# Design review: a minibinder for holo-[acyl-carrier-protein] synthase

The target is holo-[acyl-carrier-protein] synthase from unclassified Candidatus Melainabacteria.

Target sequence: MIENFFIGTDIECIKRFETIKPDDKFSEKVYTNIELEYCFKKQYPAQHLAVRFAAKEAIIKALSASGVLQVNYTDIEIRNDKNNIPTAKVNTNIMKSYKIKISLSHCEDKAIAFVLLEKVE

Starting binder sequence: GDAEELAELDAEIAVYPEHALRLMVYVYERMIARREPGSPARLRLERQYDRVVARLREVEAARKASGQ

A model of the two together, with the target as the first chain:
């Protein structure tokens, strides 16, 4: 019953992400172009960058717990659905075997992500 | 192979500013921590990490020598 569910969480200091600039080449190794465009349109990009990094880390942890070990940061894309609810798309064939839900939050100095992963047979 | 990957990495990080190198070090630390010690995947990441750390230290030293 519970053996088909895997969880992941991650907390990040928002301050670490305050120095990232829109034209930094390294950030393209962590974030997709859609994510960078979204974050840098915000008044305070750092919290949006931090929580997306936390989400990717949490997803990788949940996938690792299920036995999936080789997922790149840019294979994971955090978007908002039609109701402005954060969703994750993982661009690998393994996702046919999984359902994923995420929850994102932040305060003044920290961002947190929680991931629930269900392995479906 | 591995030698080609390190050469490409060296060329890439040679032009990165200090703040990008700091984030890159942090990202490598997260990738390394979730892999088994001694595994081929972790050793490969550790070799890359060592290059990024060395470059960061070089950039830091150059900044301090210039008085800023």

Nothing here rests on a binding experiment: every structure and every effect is a computed prediction.

## The binder's second helix and the target's acidic patch

Step 1 makes the mutations R30E and R35E in the starting binder, and computed binding goes down sharply. Binder R30 forms salt bridges with target D10, E12 and E57, while R35, in the following loop, only grazes target L69 and Q70. The variant cannot be placed reliably on the target. A glutamate facing those acids would probably be repelled, although the two mutations are not tested apart.

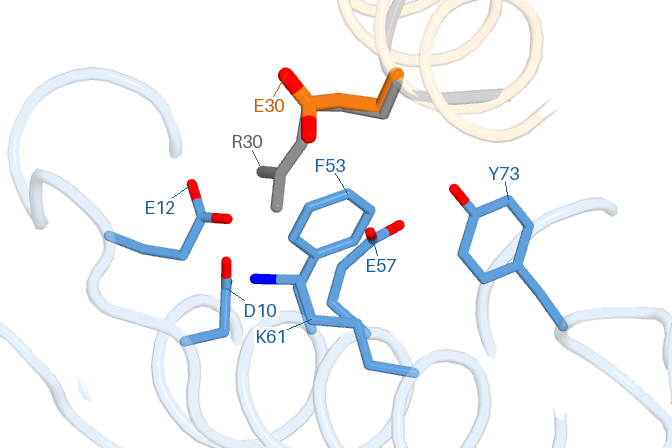
R30E overlaid on the earlier design's pose near target D10, E12, E57 and K61, with the old side chain gray, the new one orange and target residues blue. Only one of the repeated predictions is pictured each time, with dashes for its possible hydrogen bonds; only those that persist from model to model count as bonds in the text.

Step 2, Y26P with R35K, is predicted to be deleterious. Binder Y26 hydrogen-bonds to target E12 and lies against R16 and F53. The variant has no dependable bound structure, but proline removes both ring and hydroxyl and tends to disrupt a helix, making it a likelier cause than the conservative R35K. The starting sequence remains the working design.

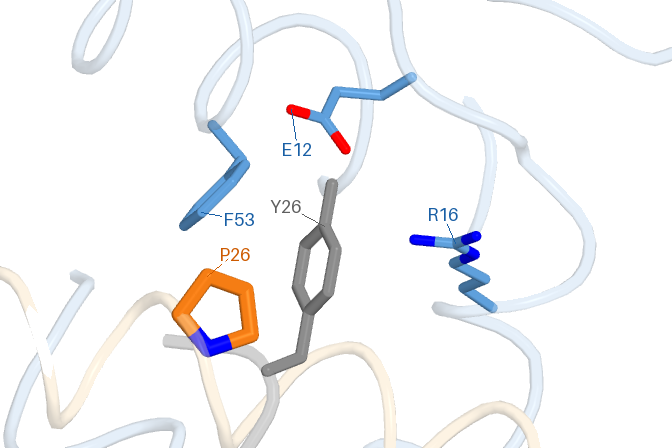
Y26P beside target E12, R16 and F53.

## Around the target's T19–D24 loop

Step 3 introduces Y16K and P40E, which together are predicted to boost binding. In the loop before the binder's second helix, Y16 rests on target F26, whereas K16 forms a salt bridge with target D24. Position 40, in the third helix, has no lasting contact as either residue. Elsewhere, binder A20 meets target T19 and binder L23 meets target F17, while binder R30 gives up its bridges to target D10 and E12 and escapes the like charge of K61. The new charge pair plausibly drives the gain, though it is not isolated. Both mutations enter the working design.

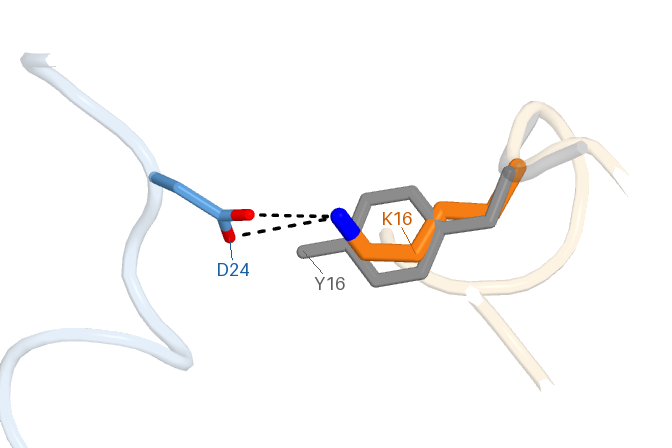
Y16K and target D24, with the old binder superimposed on the new pose.

In step 4, A20Y with Q48W is predicted to be neutral. Binder A20 touches target T19; the tyrosine keeps that contact, reaches F26 and hydrogen-bonds to D24. Binder W48 lies against target K29, which the glutamine only brushes. The added contacts do not explain the unchanged outcome, and neither mutation is kept.

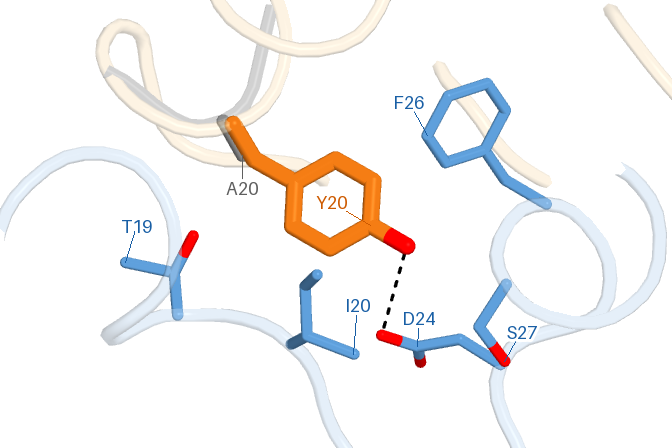
A20Y among target T19, I20, D24, F26 and S27.

Step 5 pairs E8D with L23F, and computed binding goes up. Binder L23, in the second helix, sits against target R16, F17 and I20, and the phenylalanine retains R16 and F17. In the first helix, D8 just reaches target K25, where E8 has no stable partner. Binder E12 gains contact with target D24 and binder K16 bonds to the backbone of target T19, while binder Y26 parts from target E12. An aromatic ring may fit the flat faces of R16 and F17 better than leucine does, but the credit belongs to the pair. Both are carried forward.

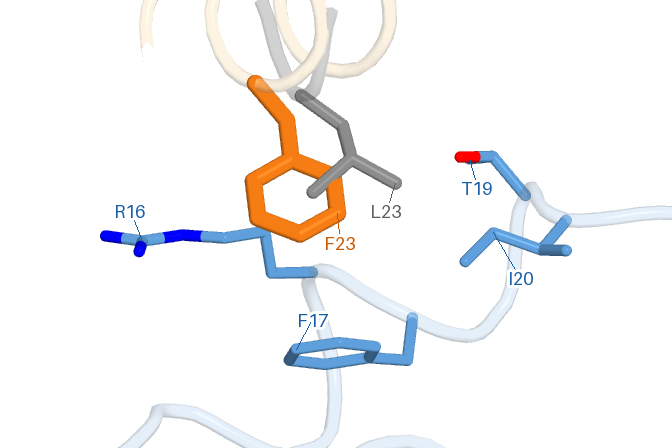
L23F against target R16, F17, T19 and I20.

Step 6, E12I alone, is computed to be unfavorable. Binder E12, in the first helix, lies close to the like charge of target D24, yet it hydrogen-bonds to the backbone of target K25 and F26. Isoleucine merely leans on K25. The backbone bonds appear to be worth more than relief from the repulsion, so E12 stays.

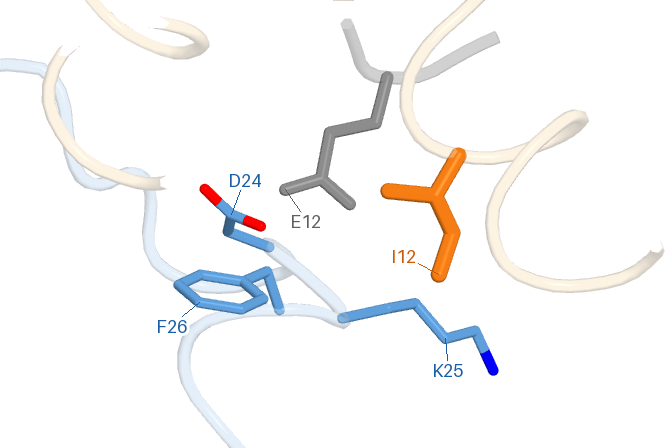
Binder mutation E12I next to target D24, K25 and F26.

## The nonpolar center and its rim

With E5M and M24I in step 7, computed binding goes down. Binder E5, in the first helix, has a salt bridge to target K29, and methionine finds no lasting contact in its place. Binder position 24 touches target F26 as either residue, but nearby K16 and A20 lose their hold on target T19. Either the lost bridge or a β-branched residue in the second helix could be responsible, and both mutations are dropped.

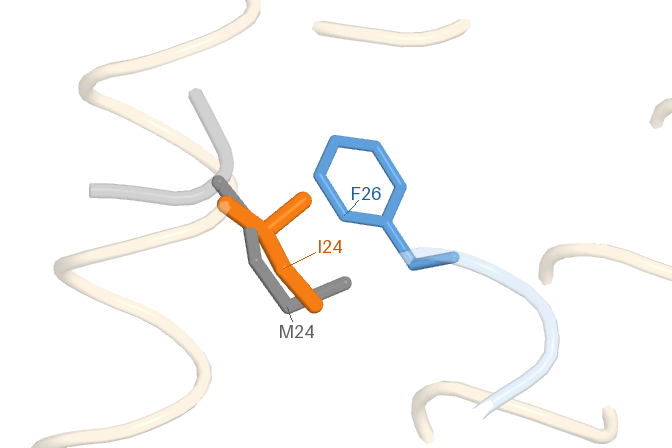
M24I beside target F26.

Step 8 combines F23E and Y26F and is predicted to diminish binding greatly. In the working design, F23 lies on target R16 and F17, and Y26 on target F53. No trustworthy placement emerges for the variant. Putting a charge where an aromatic ring packs seems more disruptive than removing a hydroxyl, but this step cannot divide the blame.

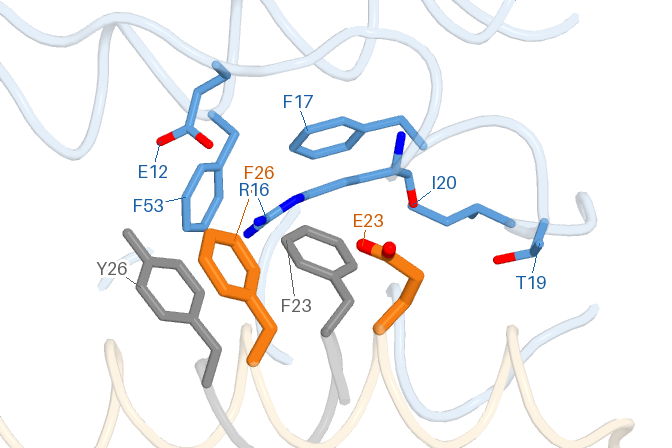
F23E and Y26F with target E12, R16, F17, I20 and F53.

The single mutation V27A, step 9, is predicted to be deleterious. From the middle of the second helix, binder V27 spans target F26 and F53, while alanine reaches only F26. Binder F23 picks up both rings, and the contacts around target T19 rearrange, without making up the loss. Valine's bulk seems to be needed between these aromatic residues, and it is retained.

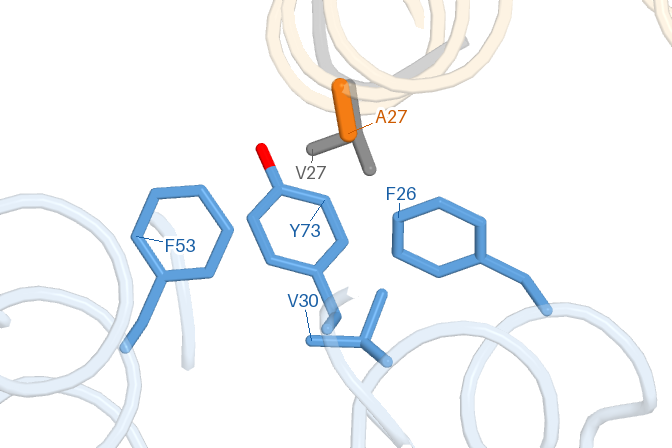
V27A with target F26, V30, F53 and Y73.

Step 10 makes H19G, near the start of the second helix, and is computed to be favorable. The histidine rests on target T19, which glycine hardly reaches. Binder F23 now also meets target F26, and binder Y26 regains its hydrogen bond and packing with target E12. The first helix loosens: binder E5 loses target K29, and binder E12 loses its packing on target D24 and its bond to the K25 backbone. Removing a side chain at the rim may let the second helix seat better. G19 joins the working design.

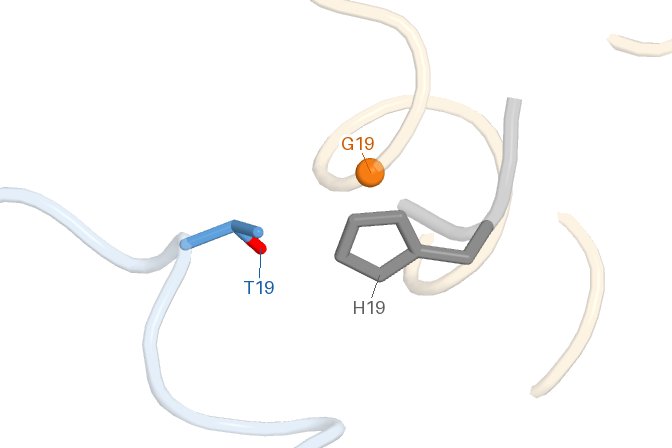
H19G beside target T19.

## The target surface around F53, E57 and Y73

Step 11, R34A with R35K, is predicted to diminish binding. At the end of the second helix, binder R34 forms a salt bridge with target E57, lies along I60 and Y73, and hydrogen-bonds to Y73. Alanine preserves only the I60 contact. Binder position 35 bonds to target N72 as either arginine or lysine, so the loss more probably comes from R34A. Both arginines stay.

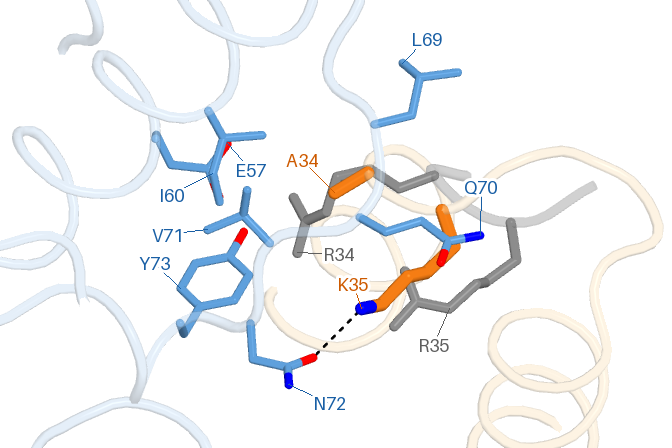
R34A and R35K near target E57, I60, N72 and Y73.

Y26N and Y28F follow in step 12, and computed binding goes down. Binder Y26 hydrogen-bonds to target E12 and R16 and packs against both, as well as F53; the shorter asparagine only skims R16. Binder position 28 keeps target F26 and adds K29 as phenylalanine. This points to the loss of the long, polar-tipped ring at position 26, though the pair is tested, and discarded, together.

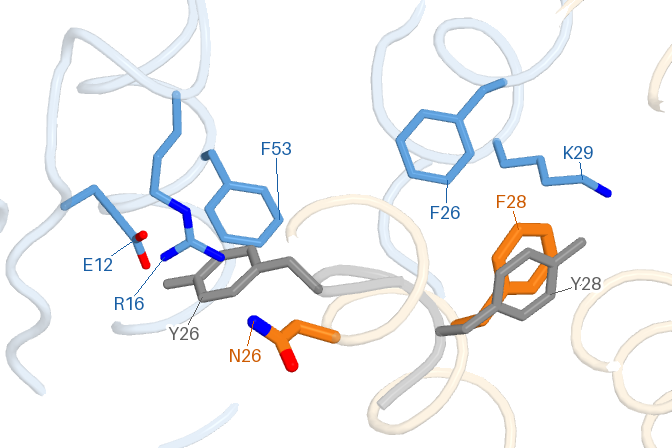
Y26N and Y28F with target E12, R16, F26, K29 and F53.

Step 13, R30Y, is computed to be strongly unfavorable. By now binder R30 lies against target F53 without its original salt bridges. Tyrosine instead contacts target I60 and Y73 and bonds to the V71 backbone, while binder F23 loses target I20 and binder Y26 loses target E12. The ring seems to win its own contacts by shifting the helix away from better ones. Arginine, which is kept, may also suit the acidic surroundings.

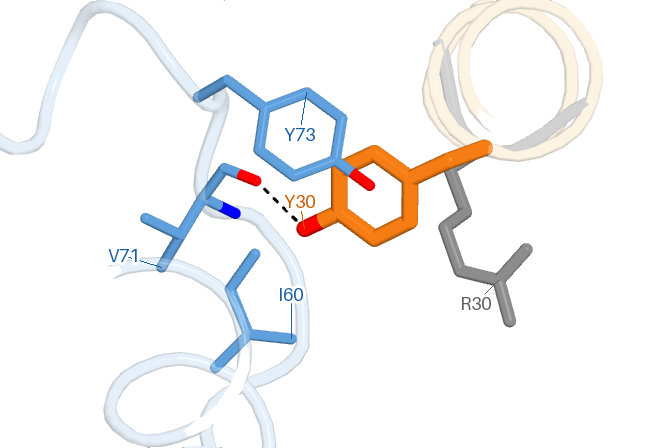
R30Y near target I60, V71 and Y73, with the old binder superimposed on the new pose.

## The contacts around target F26

In step 14, D8E with V27A is predicted to be deleterious. Binder position 8 loses only a glancing contact with target K25. Binder V27 now touches target F26, V30 and F53, and alanine again keeps just F26. Binder M31 moves onto that ring without rescuing the variant. The result agrees with step 9 and says little about D8E.

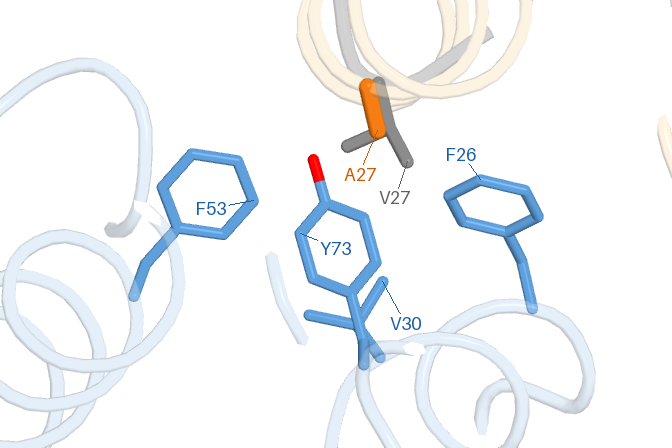
V27A facing target F26, V30, F53 and Y73.

Step 15 couples G19N with V27A, and computed binding goes down steeply. Alanine gives up target V30 and F53 as before. Binder N19, like glycine, scarcely meets target T19, but binder Y26 loses its hydrogen bond to target R16. The drop exceeds those of the other V27A variants, which suggests that asparagine adds a cost and fits a preference for glycine at position 19. Its direct contacts do not show why.

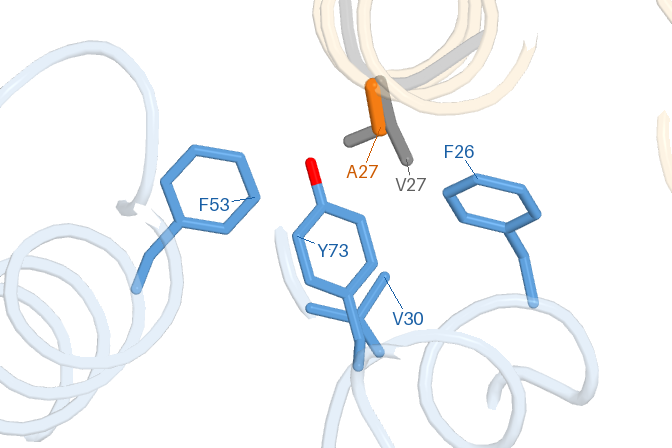
V27A amid target F26, V30, F53 and Y73.

M24F, in step 16, is predicted to be neutral. Both side chains rest on target F26, and binder E12 gains packing on that residue and a bond to the backbone of target K25. Position 24 apparently has room for a ring but no need of one, so the working design keeps methionine.

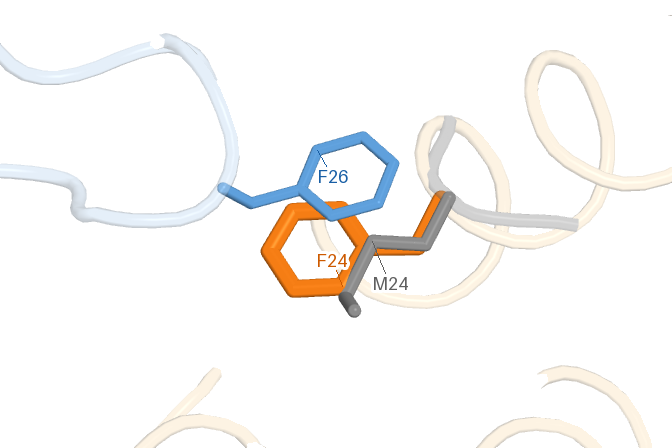
M24F against target F26.

## The flanks of the binder's second helix

Step 17 makes F23R, which is predicted to diminish binding severely. Binder F23 nestles among target R16, F17, I20 and F26, and arginine holds only I20. Binder Y26 also loses its hydrogen bonds to target E12 and R16. A positive charge is probably ill suited to a largely nonpolar site bordered by an arginine, and new contacts from binder V27 and Y28 do not compensate.

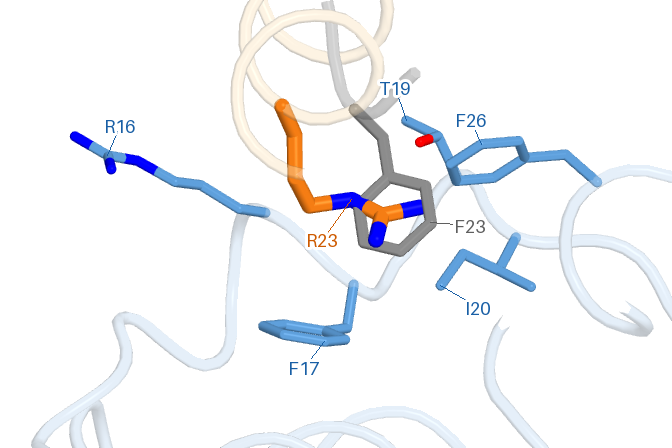
F23R among target R16, F17, I20 and F26.

Step 18, R30K with R34E, is computed to be unfavorable. Binder K30 lies against target E57 rather than F53. Binder E34 keeps target I60 but loses Y73 and the salt bridge to E57, whose charge it now shares. A new bridge from binder D8 to target K25 does not offset this. The charge reversal is the likelier cause, in line with step 11, but R30K is not tested alone. Neither is adopted.

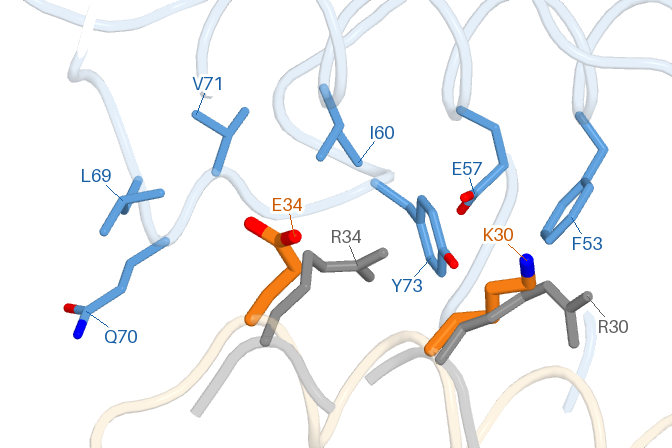
R30K and R34E near target F53, E57, I60 and Y73.

## The interface as a whole

The best design is the working design from step 10, carrying E8D, Y16K, H19G, L23F and P40E. Its predicted binding is far better than that of the start, and its interface is modelled with confidence.

Final binder sequence: GDAEELADLDAEIAVKPEGALRFMVYVYERMIARREPGSEARLRLERQYDRVVARLREVEAARKASGQ

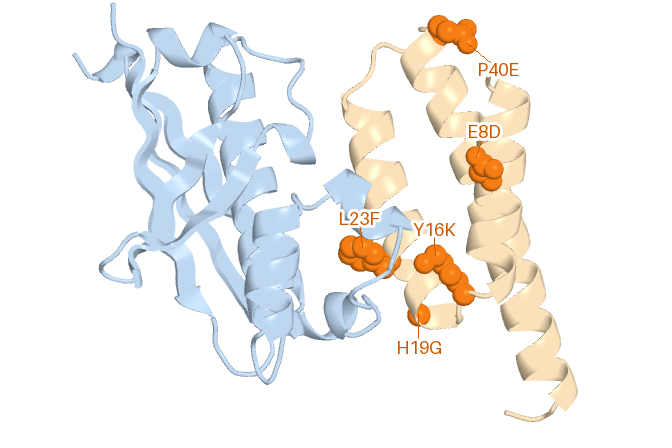
The final complex, with the target pale blue, the binder pale orange and side chains that differ from the start as orange spheres.

The predictions favor a helix that lays nonpolar side chains across target F17, I20, F26, V30 and F53. On the binder, that means an aromatic ring at position 23 and valine rather than alanine at 27, supported by M24, Y28 and M31; position 24 also accepts phenylalanine. Tyrosine at binder position 26 combines packing with hydrogen bonds to target E12 and R16.

Around this center, the predictions favor arginine at binder positions 30 and 34, the first against target F53 and the second engaging E57 and Y73. At the opposite end they favor glutamate at binder position 12 for bonding to the target backbone, glycine at 19 and, on the evidence of a paired mutation, lysine at 16 facing target D24.

The changes to avoid are a charge at binder position 23, proline or a short polar residue at 26, alanine at 27, glutamate or tyrosine at 30, and alanine or glutamate at 34, although several of these are seen only in pairs. Extra bulk at the rim is no sure route to better predicted binding: larger residues at 20 and 48 add contacts without benefit, while removing the side chain at 19 helps.